A phenylalanine in a loop, flanked by an arginine and a proline, is the landmark of this site on PilZ, a type IV pilus assembly protein from Psychromonas. The binder is a 63-residue minibinder that lays its first helix across the site, with a strand and a second helix alongside. Every structure and binding effect described here is computed, and none has been measured.

Target sequence: MIIGQDERRLFHRMAIESTVKIILNEQEYQGICKDLSSTGMSVRLTDNIVQHGDKIEIKLGEEGSRFPPFSANATVVRMSEHDDHYMAALELTAVT

Starting binder sequence: NPEPLYPVELPSGEEVELTENELYISRYAFYYAIAFAKSEKERRDYENLLEQVKKLIEEIKAQ

This is the structural model for those sequences.
Amino acid sequence: MIIGQDERRLFHRMAIESTVKIILNEQEYQGICKDLSSTGMSVRLTDNIVQHGDKIEIKLGEEGSRFPPFSANATVVRMSEHDDHYMAALELTAVT
Amino acid sequence: NPEPLYPVELPSGEEVELTENELYISRYAFYYAIAFAKSEKERRDYENLLEQVKKLIEEIKAQ
């Protein structure tokens, strides 16, 4: 995804590769953020740890990151199963 | 009252309006994009966007 693609928006969806922490029921899991938009992200997971409709907390750019971190609440709006991983589409809120 | 929106000018010259949440997300995205930019033009475009977003965030914090 590239900034300004087709619709001339700030960025519709940007391809990234960043470690993301997922907090669910006071348990921490790690995934890879594969793209970021102004309102959401897609996360690659090795295990099926979240479901459509789950309310989670995420943290991007923590410990060791070269970028200013942010935290957010998220809702899982879609899950896709692939051969060797899962993709979760998240809608972000309460970003700090 | 409606949520405040903050204007950002795209490299095309078009304007988009962002919420405060979108500013924080965009700041991260633009830092990332600058670090991995493949051309000078791409880097400059993202640097301009980042500068705009950082200025808006600072203005919000000063309120």
């Amino acid at each position: 995804m590239i900034i300004g693609q087709d619709e001339r928006r700030l960025f519709h969806r940007m391809a990234i590769e960043s470690t993301v922490k997922i907090i669910l029921n006071e348990q921490e899991y790690q995934g890879i953020c594969k793209d970021l938009s102004s309102t959401g992200m897609s996360v690659r997971l090795t295990d099926n740890i979240v479901q459509h409709g789950d309310k989670i907390e995420i943290k991007l750019g923590e410990e060791g990151s070269r970028f200013p971190p942010f935290s957010a609440n998220a809702t899982v709006v879609r899950m896709s199963e692939h051969d060797d991983h899962y993709m979760a589409a998240l809608e972000l809120t309460a970003v700090t | 009252n409606p949520e405040p929106l903050y204007p950002v000018e795209l490299p095309s010259g078009e304007e988009v309006e962002l919420t405060e949440n979108e500013l924080y997300i965009s700041r991260y995205a633009f830092y990332y994009a600058i670090a991995f930019a493949k051309s000078e033009k791409e880097r400059r475009d993202y640097e301009n966007l980042l500068e705009q977003v950082k200025k808006l965030i600072e203005e919000i914090k000063a309120q």

Each design is made from the parent sequence, meaning the best one so far, and is compared with it.

L18→W + E22→Q + I25→V: keep or toss, binding-wise?

Toss; predicted binding worsens. In the parent, strand residue L18 touches the target's L10. On the first helix, E22 hydrogen-bonds to the target's S38, and I25 nestles among its L36, S38, F70, L92 and V95. The variant cannot be placed reliably, so its contacts are unknown and no single substitution can be blamed.

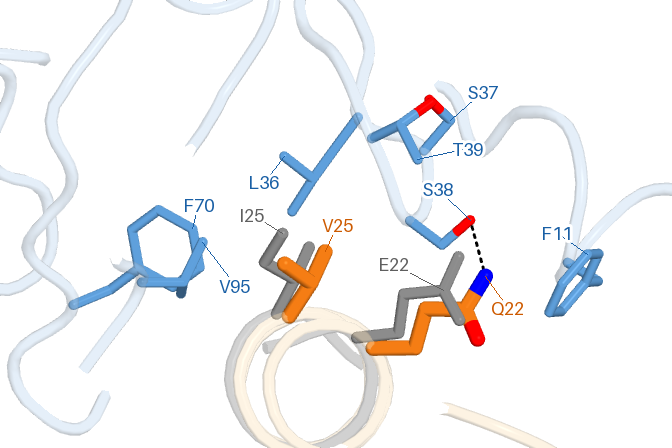
I25→V and E22→Q near the target's L36, S38, F70 and V95, with old side chains gray, new ones orange and target residues blue. Each close-up shows one of several predicted models, with close polar atoms joined by dashes; only those that persist from model to model count as bonds in the text.

Is the Y28→T variant a weaker or stronger partner for the target?

Weaker, the prediction suggests. From the first helix, Y28 hydrogen-bonds to the target's S18 and lies against its L60, G61, F67 and F70. The much shorter threonine reaches only F70. The binder shifts, making some new contacts but losing the bond from E22 to the target's S38. Here, nothing seems to make up for the missing ring.

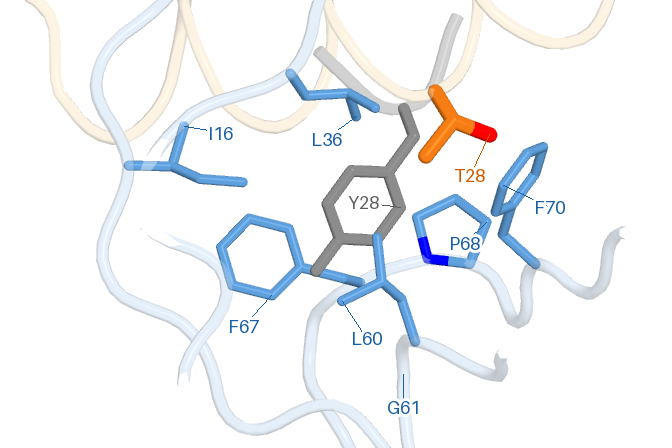
Y28→T beside the target's L60, G61, F67 and F70.

Does the L10→K + E14→R + A35→P variant lose affinity for the target?

Yes, it is predicted to, and no trustworthy pose emerges. In the parent's strands, L10 grazes the target's R9 and L10, and E14 rests against its R8, while helical A35 touches its F67. Positive charges near arginines could repel, and proline could disrupt the helix, but these possibilities cannot be separated.

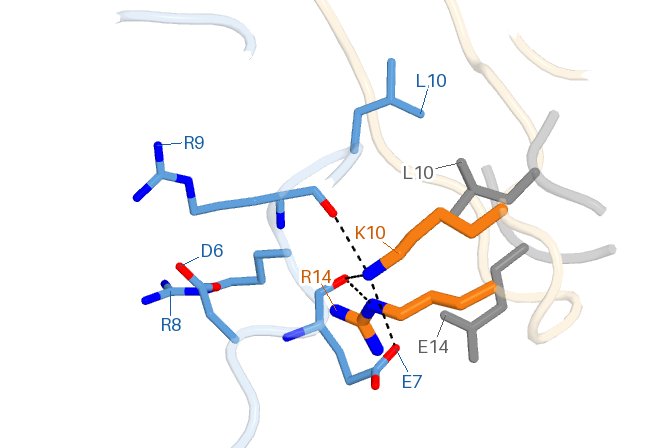
L10→K and E14→R near the target's R8, R9 and L10.

Say whether I25→T hurts or helps the binder's binding to the target.

It hurts, as modelled. Threonine still meets the target's L36, S38 and F70, but lets go of L92 and V95, and the binder's Y31 loses touch with the target's F67. A smaller side chain bearing a hydroxyl probably suits this largely hydrophobic hollow less well than isoleucine.

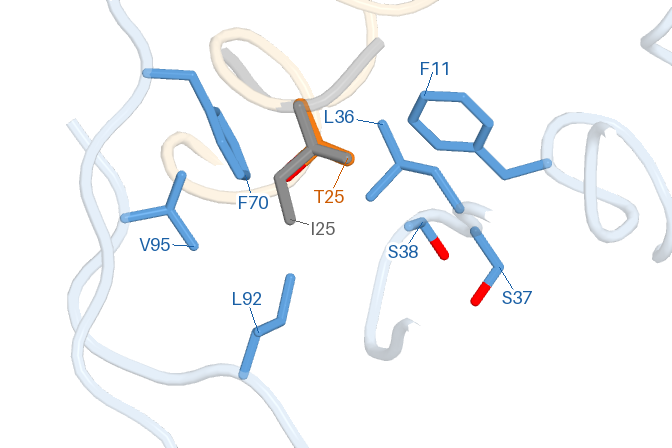
I25→T among the target's L36, S38, F70, L92 and V95.

Would you kindly tell me whether the F30→L variant is a gain or a loss for binding, in your view?

Seemingly neither; the prediction is a wash. F30, on the first helix, leans on the target's I3, L10 and F11, whereas leucine finds no lasting contact. The binder's Y32 also takes over from A33 against the target's M14. The ring's contacts near the target's N-terminus appear dispensable in this pose.

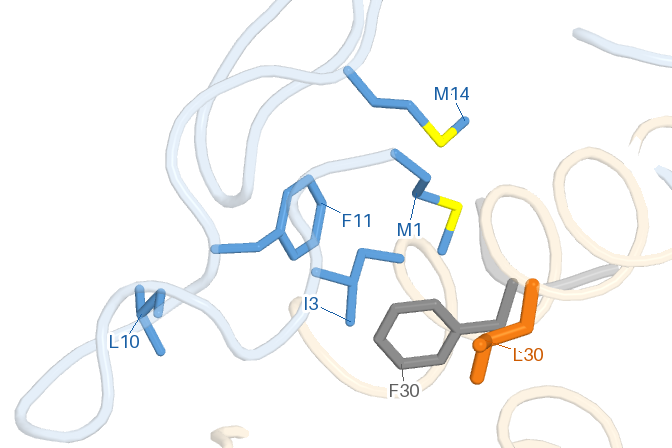
F30→L near the target's I3, L10 and F11.

What happens to affinity for the target when Y32→I is introduced into the binder?

Predicted affinity falls. Y32, further along the same helix, lies against the target's I16 and F67 and hydrogen-bonds to the backbone of its E17. Isoleucine keeps the nonpolar contacts and adds M14, but has no hydroxyl to make the bond. The binder's E22 and Y28 lose their hydrogen bonds too, so hydrophobic contact alone seems a poor replacement.

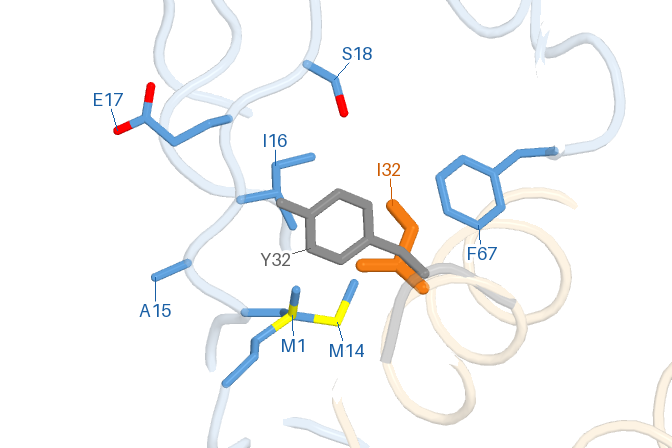
Y32→I beside the target's M14, I16, E17 and F67.

N21→M: keep or toss, as far as binding goes?

Either; computed binding is about the same, and the parent stays. N21, early in the first helix, hydrogen-bonds to the backbone of the target's V95. Methionine gives that up and stretches along the target's strand from L92 to V95. The added nonpolar contact may roughly repay the lost bond.

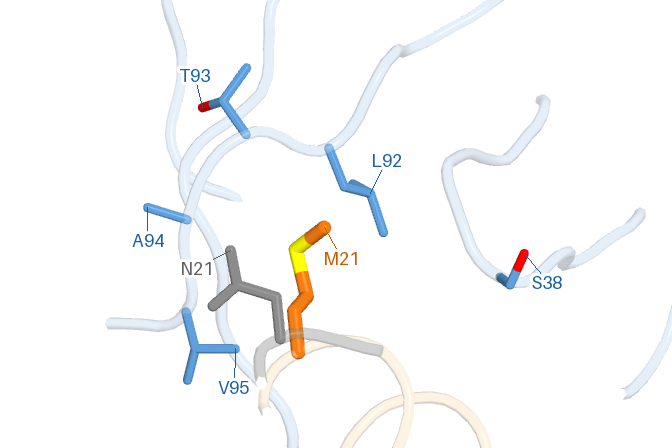
N21→M along the target's L92, T93, A94 and V95.

Is the F36→L variant a weaker or stronger partner for the target?

Apparently neither, by prediction. The binder's F36, at the far end of the first helix, only brushes the target's R66 and F67, and leucine makes no persistent contact. With the ring so lightly engaged in this pose, there is presumably little to lose.

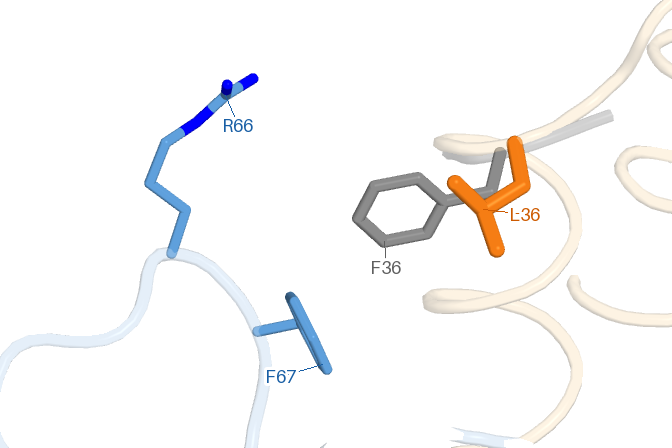
F36→L near the target's R66 and F67.

Does the N21→L + Y28→T + K41→R variant lose affinity for the target?

No, it gains predicted affinity and becomes the parent sequence, with all three substitutions carried forward. L21 trades the backbone bond to the target's V95 for contact with its T93 and A94. T28 touches only the target's F70, and position 41, on the second helix, stays clear of the target as either lysine or arginine.

The binder shifts, and Y32 now reaches the target's S18 and L60, which Y28 used to contact. Y28→T alone is unfavorable, so its effect evidently depends on its company, though this design cannot divide the credit.

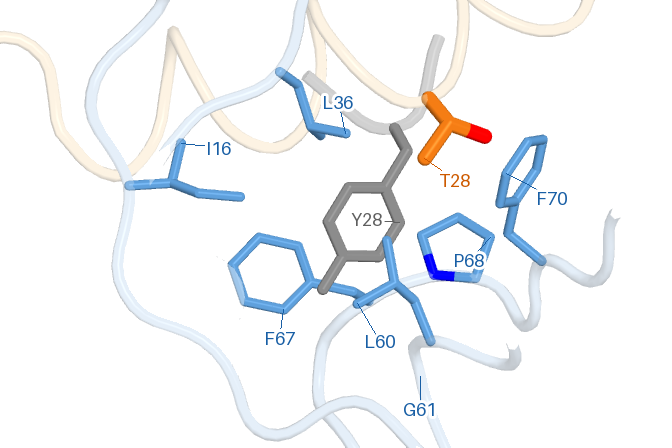
Y28→T near the target's I16, L60, F67 and F70.

Say whether E14→D hurts or helps binding to the target.

Neither, in the calculation, so E14 stays. In the new parent, this strand residue forms a salt bridge with the target's R8. The shorter aspartate loses it and sits near the like charge of the target's E7. That this costs so little suggests the bridge is a minor contributor.

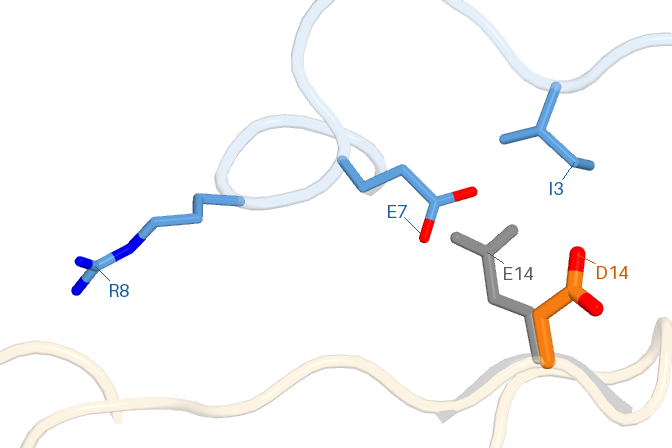
E14→D near the target's E7 and R8.

In your view, is the Y31→I variant a gain or a loss for binding?

Seemingly a large gain in predicted binding, and I31 joins the parent sequence. Tyrosine and isoleucine both meet the target's P68 from the first helix, and the binder's E14 loses its salt bridge. A compact nonpolar side chain may fit the proline better, but the contacts do not explain a gain this size.

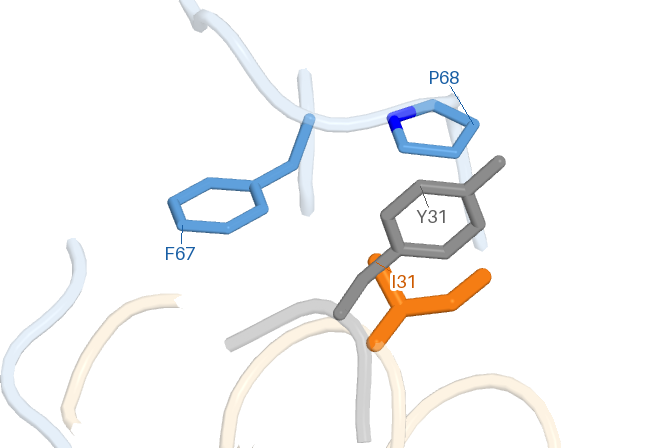
Y31→I beside the target's F67 and P68.

What happens to affinity when D45→M is introduced into the binder?

Computed affinity holds steady, and the substitution is not kept. Position 45 lies on the second helix, where neither aspartate nor methionine engages the target consistently. Extra hydrophobicity probably has nothing to act on there.

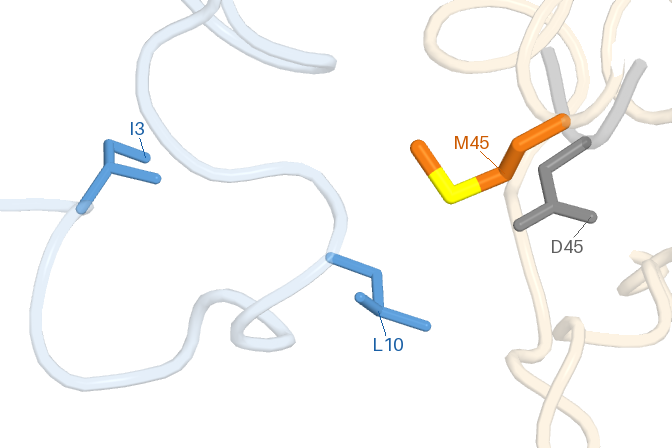
D45→M with the target's I3 and L10.

A29→F: keep or toss, binding-wise?

Toss; predicted binding worsens sharply. A29 points from the first helix at the target's M14 and L36, and with phenylalanine there the complex has no dependable arrangement. The likely reason is crowding: a methyl group lets the helix sit close, leaving no room for a ring.

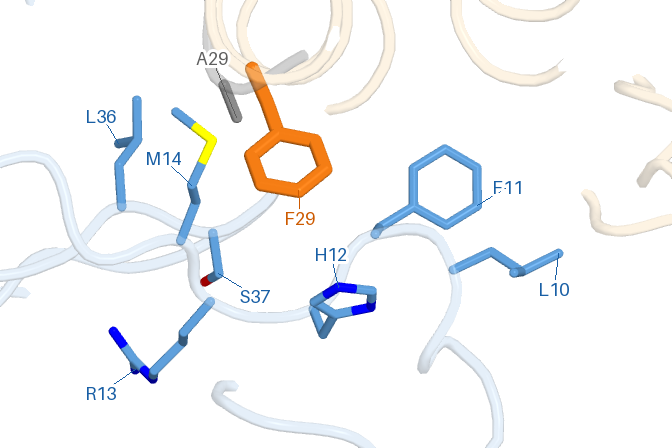
A29→F near the target's F11, M14 and L36.

Is the A35→G variant a weaker or stronger partner for the target?

Stronger, it appears from the prediction, and G35 enters the parent sequence. Alanine touches the target's F67, whereas glycine hydrogen-bonds through its backbone to the target's R66. The binder's Y32 gains a bond to the backbone of the target's G61, and F36 comes against F67. Glycine usually destabilizes a helix, but here removing the methyl may let the helix end settle closer to the loop.

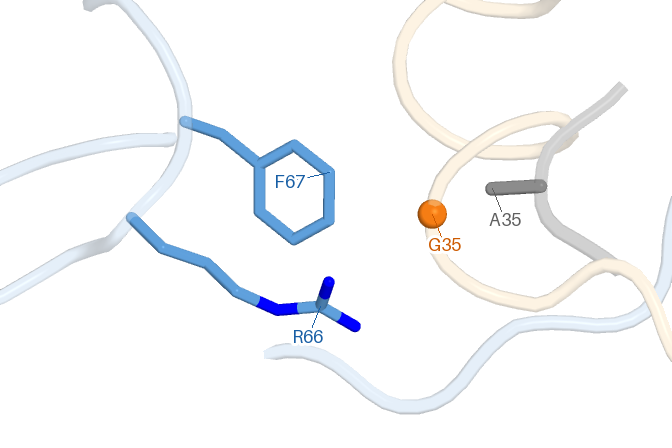
A35→G beside the target's R66 and F67.

Does the L21→N variant lose affinity for the target?

Yes, a great deal of predicted affinity is lost. Restoring asparagine replaces leucine's contact with the target's T93 and A94 by hydrogen bonds to the backbone of T93 and V95. Such bonds must compete with water and may be worth less than burying leucine. This isolates L21 as important in the current parent, although methionine offers no advantage over asparagine in the starting design.

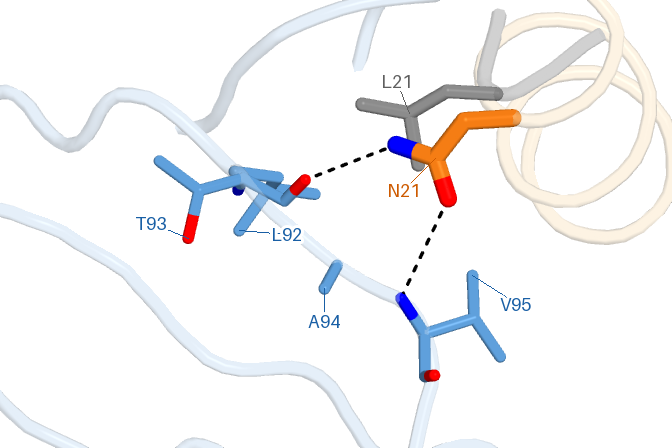
L21→N along the target's T93, A94 and V95.

Say whether I25→L + I31→V + F36→H hurts or helps binding to the target.

It hurts badly, as modelled, and the binder shifts. Position 25 exchanges the target's L92 for its L36 and F70 while keeping S38. V31 retains the target's P68 and adds F67. H36 gives up phenylalanine's contacts with the target's I16, E17 and F67. That loss is a plausible cause, but any of the substitutions could contribute.

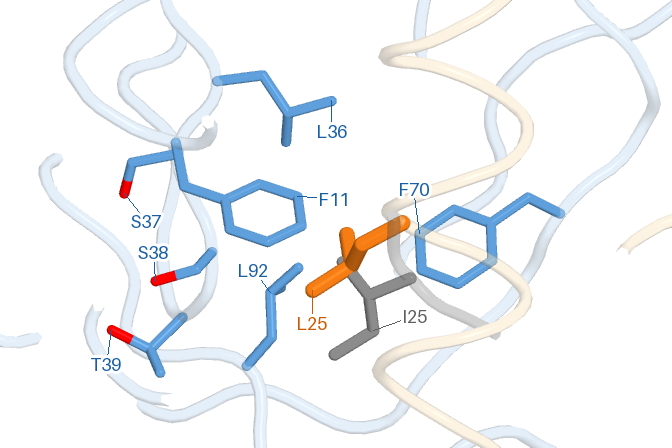
I25→L among the target's L36, S38, F70 and L92.

Would you kindly tell me whether the L18→H variant is a gain or a loss for binding?

Seemingly a wash, by computation, so L18 remains. Leucine and histidine alike only skim the target's S38, although the binder's V16 picks up the target's R9. This strand position now lies at the rim of the interface, where polarity probably matters little.

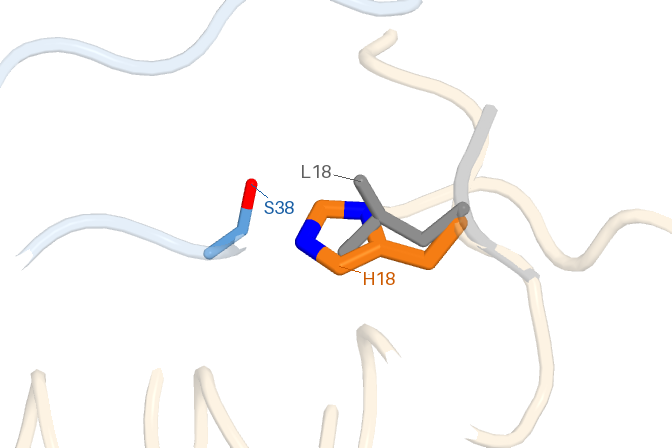
L18→H near the target's S38.

What happens to affinity for the target when F36→N is introduced into the binder?

Predicted affinity falls steeply. The binder's F36 now lies against the target's I16, E17 and F67. Asparagine instead hydrogen-bonds to the target's R66 and the backbone of its I16, and the binder's residues 10 to 12 approach the target's E7. These contacts apparently cannot replace the ring. Leucine is tolerated here in the starting design, but there the position is hardly engaged.

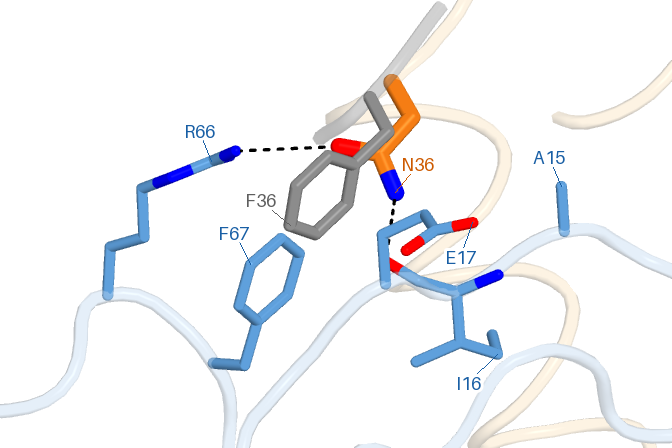
F36→N near the target's I16, E17, R66 and F67.

The best design overall carries N21→L + Y28→T + Y31→I + A35→G + K41→R. It is predicted to bind far better than the start, with a confidently modelled interface.

Final binder sequence: NPEPLYPVELPSGEEVELTELELYISRTAFIYAIGFAKSERERRDYENLLEQVKKLIEEIKAQ

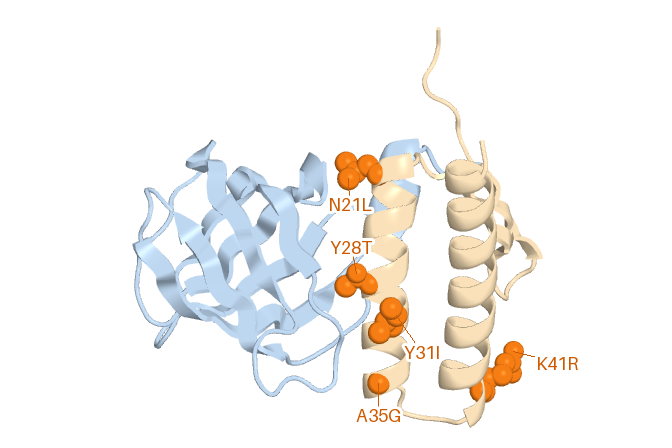
The whole final complex, with the target pale blue, the binder pale orange and side chains that differ from the start as orange spheres.

For this target, the predictions favor a binder whose first helix carries the interface with mostly nonpolar side chains. At one end, they favor leucine at 21 against the target's T93 and A94, and isoleucine at 25 beside its S38 and L92. In the middle, they favor a small alanine at 29 against the target's M14 and L36. Threonine at 28 is supported only in the shifted pose, where the binder's Y32 covers the target's S18 and L60.

Around the target's F67 loop, they favor isoleucine at 31 against P68, tyrosine at 32 with its hydroxyl available to the target's backbone, glycine at 35 beside R66, and phenylalanine at 36 against I16 and F67. Binder positions 14, 18 and 45 tolerate the single substitutions tried, as does 30 in the starting pose. The predictions argue against a bulky ring at 29, against removing the tyrosine at 32, and against small polar residues in place of well-seated hydrophobic ones at 21, 25 or 36, even when they bring new hydrogen bonds.